Fitting a nanobody to the strands of a fibronectin domain

A site made mostly of β-strands poses a mixed chemical problem: backbone groups need hydrogen-bond partners, while greasy and charged side chains lie close together. The target here is such a surface on a fibronectin type-III domain of human receptor-type tyrosine-protein phosphatase beta. All structures and outcomes below are predicted by computation, not measured.

Target sequence: PLAVLQLRVKHANETSLSIMWQTPVAEWEKYIISLADRDLLLIHKSLSKDAKEFTFTDLVPGRKYMATVTSISGDLKNSSSVKGRT

Starting nanobody: EVQLVESGGGLVQPGGSLRLSCAASDYTFSLFIMGWYRQAPGKGREFVAAIDDDGIPSYADSVKGRFTISRDNSKNTVYLQMNSLRAEDTAVYYCAANRGRSSGKFYWGQGTQVTVSS

Backbone model:
Amino acid sequence: PLAVLQLRVKHANETSLSIMWQTPVAEWEKYIISLADRDLLLIHKSLSKDAKEFTFTDLVPGRKYMATVTSISGDLKNSSSVKGRT
Amino acid sequence: EVQLVESGGGLVQPGGSLRLSCAASDYTFSLFIMGWYRQAPGKGREFVAAIDDDGIPSYADSVKGRFTISRDNSKNTVYLQMNSLRAEDTAVYYCAANRGRSSGKFYWGQGTQVTVSS
Repeated sequence: PLAVLQLRVKHANETSLSIMWQTPVAEWEKYIISLADRDLLLIHKSLSKDAKEFTFTDLVPGRKYMATVTSISGDLKNSSSVKGRT
Repeated sequence: EVQLVESGGGLVQPGGSLRLSCAASDYTFSLFIMGWYRQAPGKGREFVAAIDDDGIPSYADSVKGRFTISRDNSKNTVYLQMNSLRAEDTAVYYCAANRGRSSGKFYWGQGTQVTVSS
């Protein structure tokens, strides 16, 4: 599958980070959403193919995070990432 | 508050197998994203595997094909089946829980030692 298009930060505040994207131009089945803080993967959650945004909560204020959206089709995958700051 | 207790660590030869277990103390276990992390001497803690509240697993590239994460919500327990163990898998393995969906708050166990040595 192809990665999502135009992955970007929608909103950020002290404790949350919202991201949004456009669906891939090729077939896919679902997404895996992940969030990393420096050296540690914090969140790893599946989302349906209908999802176009996601909000992370309970984040540490003033911290940089890397959010990744992975498109899944069977055993194949592709990813896009964006950095956000609370 | 969630308490996590790991078990199943030990000493094993290269190529061997171990099964780690992590029992959780919270009756809302089915809502958590559960994971395993490890820390080798002198290194930072690293991601090994996670399984979300829908039962969807994810693995670090270094363990994919060798380790299998699973969960049993009726026993509030997550497992890590580790096959084809190598010396570089030697570490303290930590169970972690994240209150599902979108929360960034993590709960950690005390860790269980896995040593792979001939």

Numbering runs sequentially along each chain rather than following an antibody scheme, and residues belong to the binder unless marked as the target's. Each candidate is built on and compared with the template, the best design so far.

The first candidate is I33F+S102D. Ile33, in the binding loop CDR1, rests against target Lys45, while Ser102 in CDR3 touches target Phe54 and hydrogen-bonds to target Thr57. Predicted affinity falls sharply, and no reliable binding pose emerges. Either the added bulk or the new charge could be responsible.

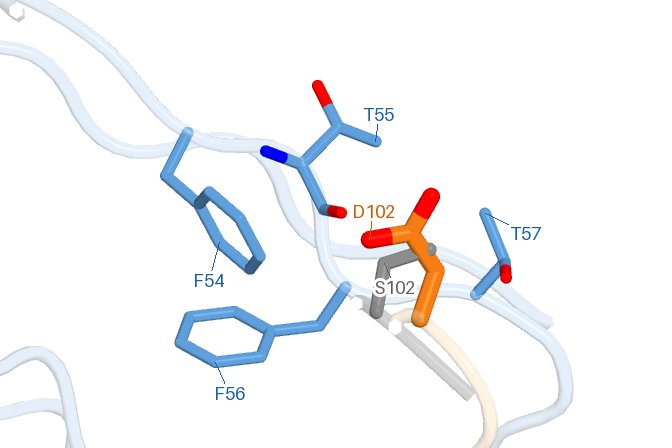
S102D is shown with the old side chain in gray, the new in orange, and target Phe54 through Thr57 in blue. Each close-up shows one of several predicted models, with close polar atoms joined by dashes; the text counts only contacts that most of the models share.

I56S replaces a CDR2 isoleucine that leans on target Ser46. Predicted affinity falls, and the nanobody cannot be placed with confidence. This template may depend on packing that the smaller serine cannot supply.

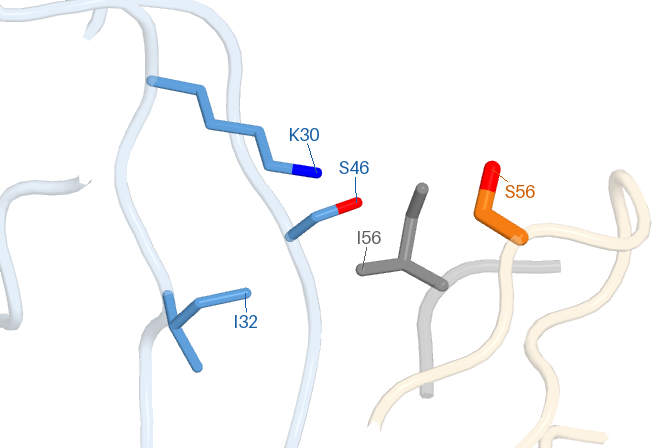
I56S is shown with target Lys30, Ile32 and Ser46.

S103G removes a CDR3 side chain where serine hydrogen-bonds to target Asp58. Predicted affinity rises, and this becomes the template. Gly103 and Arg101 now bond backbone to backbone with target Thr57, Ser102 switches to target Asp58, and Arg101 escapes the like charge of target Lys45. Glycine's flexibility probably lets the loop settle differently along the strand.

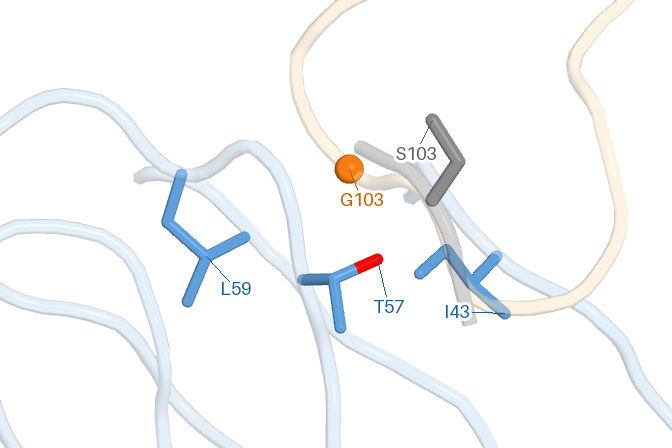
S103G is shown with target Ile43, Thr57 and Leu59.

D52Y+R101I alters two loops. Asp52 in CDR2 touches target Lys45 and hydrogen-bonds to target Ser46; Arg101 in CDR3 lies along target Phe54, Thr55 and Thr57. The result is a steep fall in predicted affinity, with no credible pose. Both substitutions disturb well-connected residues, so neither can be singled out.

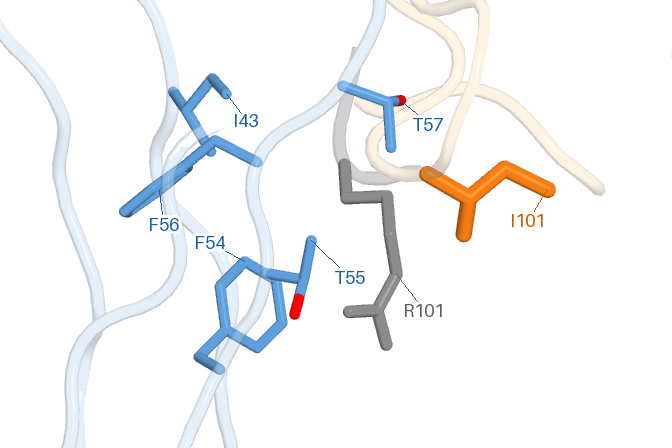
R101I is shown with target Ile43 and Phe54 through Thr57.

In S58A+K105R, the CDR2 serine starts against target His44 and the CDR3 lysine against target Asp58. Predicted affinity rises, and both substitutions are kept. Ala58 preserves the histidine contact, Arg105 adds a salt bridge to the aspartate, and Ile56 moves from target Ser46 to target Ile32 and His44. Arginine's broad charged tip suits a carboxylate, although its share of the gain is not isolated.

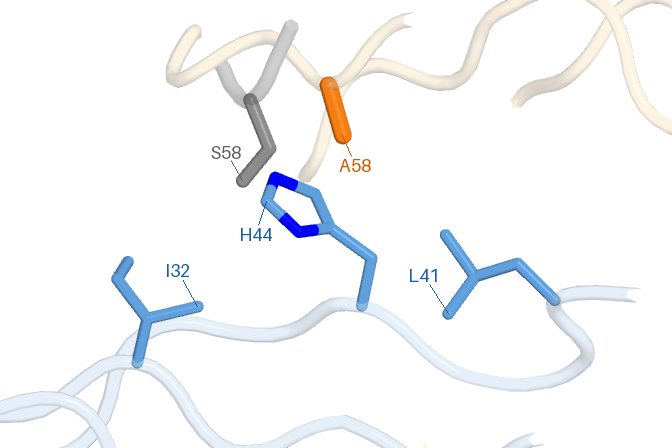
S58A is shown with target Ile32, Leu41 and His44.

I56S returns, now with Ile56 touching target Ile32 and bonding through its backbone to target His44. Predicted affinity is about level, and the template stays. Ser56 keeps the backbone bond and adds its own to the histidine, perhaps offsetting the lost packing. The cost of a substitution evidently depends on its surroundings.

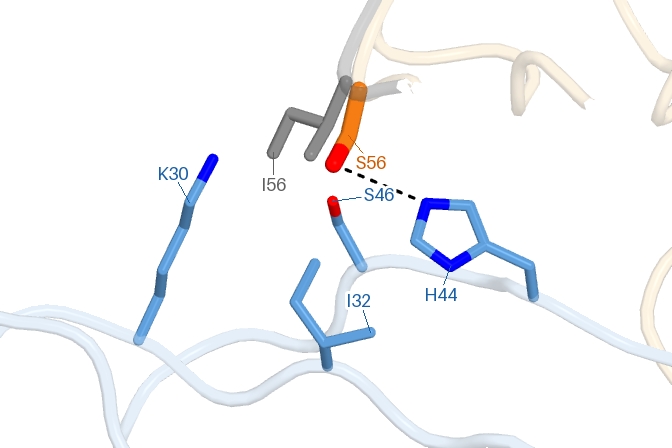
I56S is shown with target Ile32, His44 and Ser46.

G103S restores serine where glycine pairs with the backbone of target Thr57. Predicted affinity falls a long way, leaving no dependable pose. With its present neighbours, this position may need a backbone shape that serine adopts less easily.

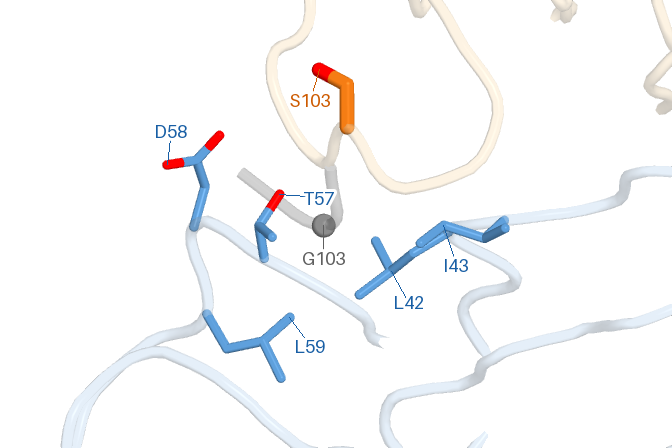
G103S is shown with target Thr57, Asp58 and Leu59.

R101P replaces the arginine that touches target Phe54 and hydrogen-bonds to target Thr55 and Thr57. Predicted affinity falls. The nanobody shifts, Pro101 only grazes target Ile43, and Ile33 and Asp52 leave target Lys45. Proline lacks both arginine's reach and a backbone NH, which plausibly undoes the pairing with the strand.

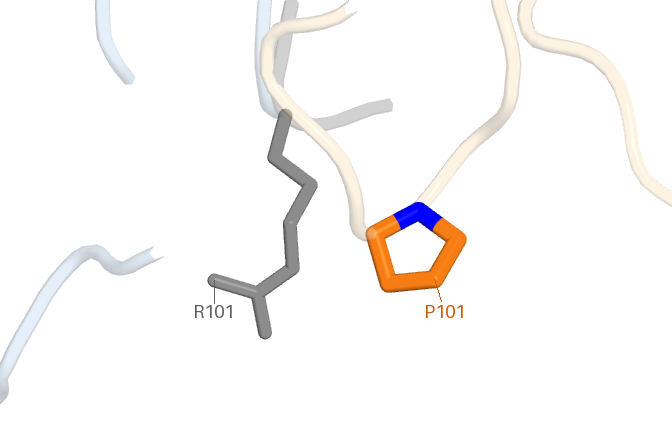
R101P is shown with no target residue near enough to draw.

N98M changes a CDR3 asparagine that hydrogen-bonds to the backbone of target Leu42. A large fall in predicted affinity follows. Met98 lies against target Ile43, while Asp52 and Ile56 lose contacts with target His44. Greasy contact seems a poor replacement for a polar partner to that backbone.

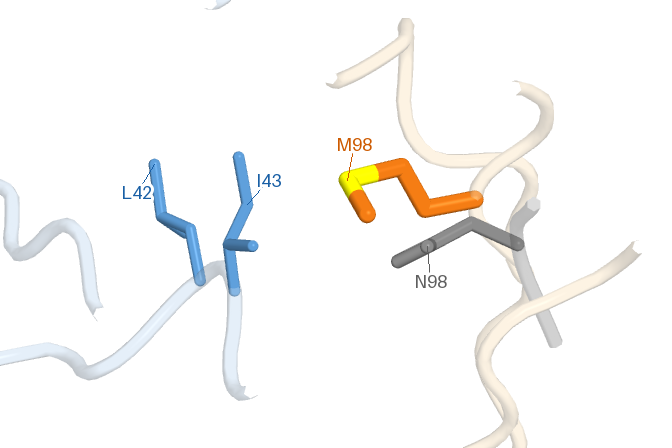
N98M is shown with target Leu42 and Ile43.

R105E reverses the charge of the residue bridging to target Asp58. Predicted affinity falls. Glu105 finds no lasting partner and the pose shifts, as might be expected if the two carboxylates repel each other.

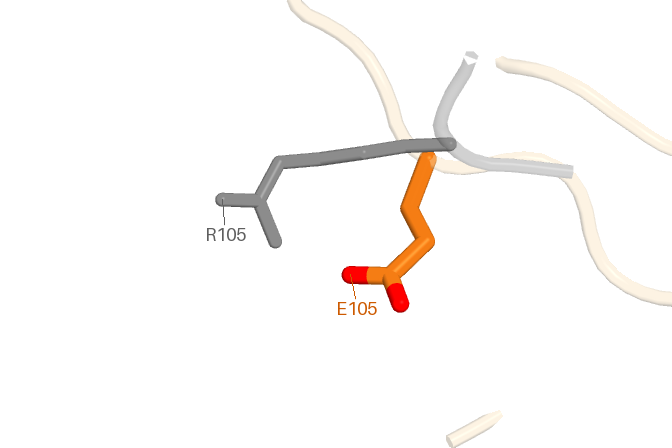
R105E is shown with no target residue within drawing range.

G103P puts a rigid ring in place of the glycine bonded to target Thr57. Here predicted affinity falls. Pro103 nestles against target Leu42, Ile43 and Leu59 but loses the backbone bond, suggesting that hydrophobic contact does not repay the lost pairing and flexibility.

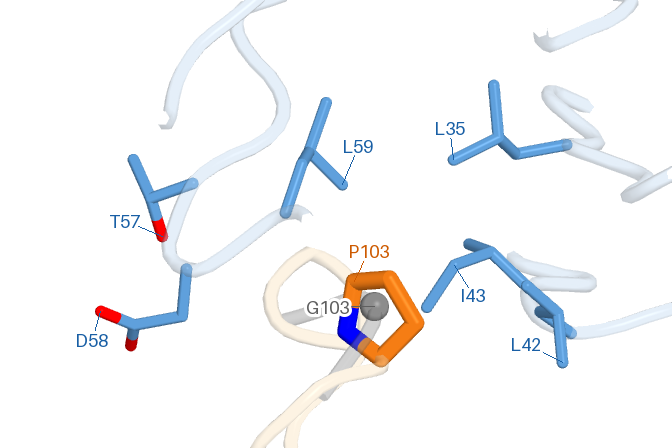
G103P is shown with target Leu42, Ile43, Thr57 and Leu59.

G103S+G104A replaces adjacent CDR3 glycines that pair with the backbones of target Thr57 and Asp58, respectively. Predicted affinity hardly changes, and the pair is not kept. In a shifted pose, Ser103 takes over the bond to target Asp58 and Ala104 has no stable contact. Alanine appears to offset the penalty of G103S alone, though the contacts do not show how.

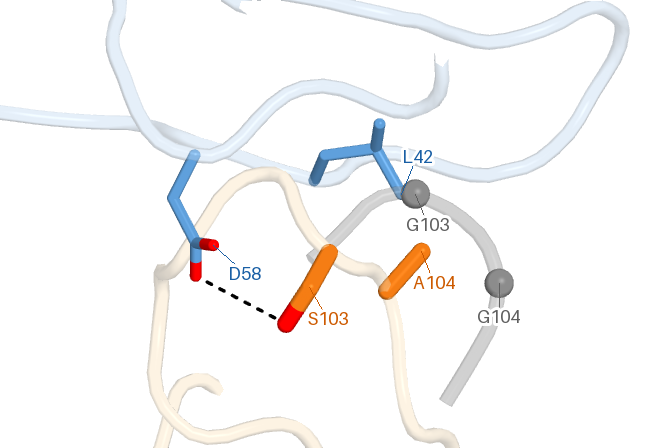
G103S+G104A is shown with target Leu42 and Asp58.

I33Y enlarges the CDR1 residue lying against target His44 and Lys45. Predicted affinity falls heavily, and no trustworthy pose is found. An aromatic ring may be too large here, which would also fit the earlier candidate containing Phe33.

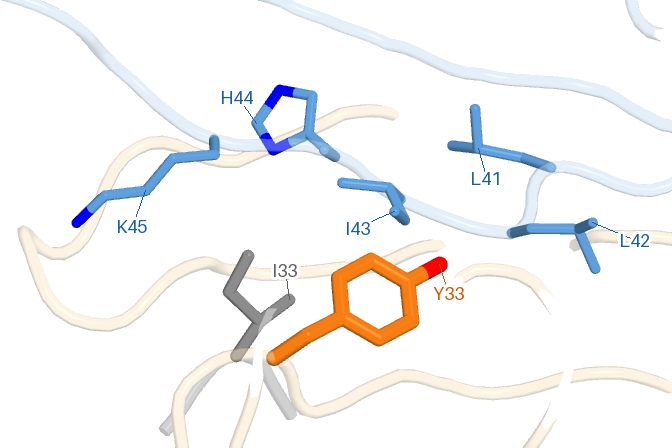
I33Y is shown with target Leu41 through Lys45.

I33T puts a smaller, polar side chain at the same contact with target His44 and Lys45. Predicted affinity rises, and Thr33 joins the template. It hydrogen-bonds to the backbone of target His44, and Asp54 regains a salt bridge to target Lys45. Threonine likely suits the spot because it keeps isoleucine's branching while offering the strand a hydroxyl.

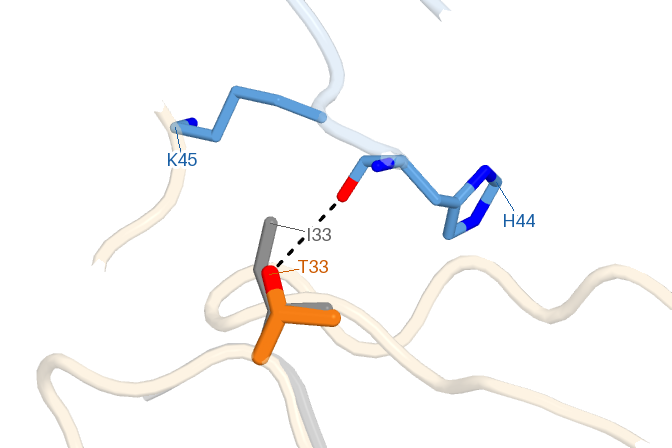
I33T is shown with target His44 and Lys45.

F106V shortens the CDR3 residue that covers target Leu42. Predicted affinity falls. Val106 makes no persistent contact, and both the Asn98 hydrogen bond and the Arg105 salt bridge disappear. The ring may brace the loop as well as shield the leucine.

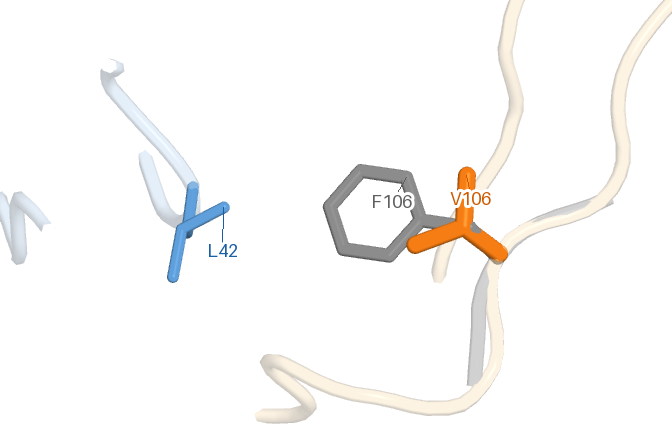
F106V is shown with target Leu42.

G103S+G104A is tried on the Thr33 template, whose glycines still pair with target Thr57 and Asp58. Predicted affinity holds roughly steady, so the glycines stay. Ser103 bonds to target Asp58, while Ala104 touches target Leu42 and pairs with target Thr57. These gains may be cancelled at target Lys45, which loses its bridge to Asp54 and has the positive Arg101 nearby again.

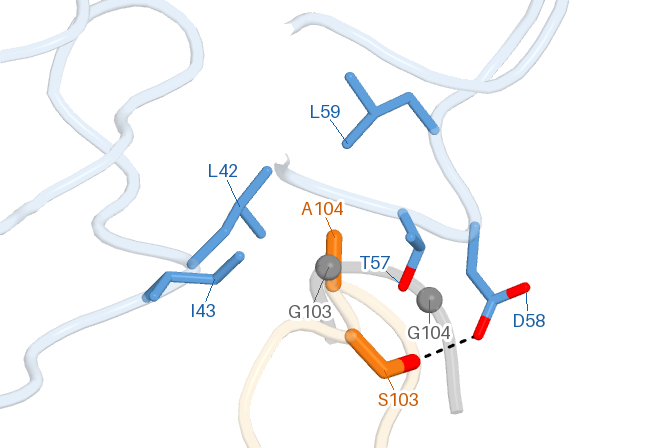
G103S+G104A is shown with target Leu42, Thr57 and Asp58.

The best design overall carries I33T+S58A+S103G+K105R. Its interface is modelled with confidence, and its predicted affinity is far above that of the starting nanobody.

Final sequence: EVQLVESGGGLVQPGGSLRLSCAASDYTFSLFTMGWYRQAPGKGREFVAAIDDDGIPAYADSVKGRFTISRDNSKNTVYLQMNSLRAEDTAVYYCAANRGRSGGRFYWGQGTQVTVSS

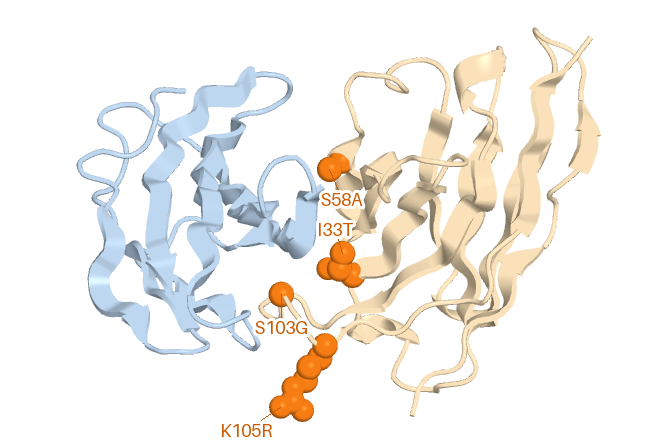
The final complex shows the target in pale blue and the binder in pale orange, with the substituted side chains as orange spheres.

The predictions favor a binder that satisfies this target's backbone. That means a small hydrogen-bonding threonine at position 33 for target His44, asparagine at 98 for target Leu42, and a pliable stretch from Arg101 to Gly104 along target Thr55 to Asp58. Glycine suits position 103, where serine matches it only alongside Ala104.

Around these bonds, the models favor complementary charge, with Asp53 and Asp54 facing target Lys45 and Arg105 facing target Asp58, while Asp52 holds target Ser46 and a small Ala58 meets target His44. Aromatic Phe106 covers target Leu42, and the untested framework residues Tyr37 and Phe47 cover target Leu40 and Leu41. The predictions argue against aromatic bulk at 33, methionine at 98, proline at 101 or 103, negative charge at 105 and a short side chain at 106.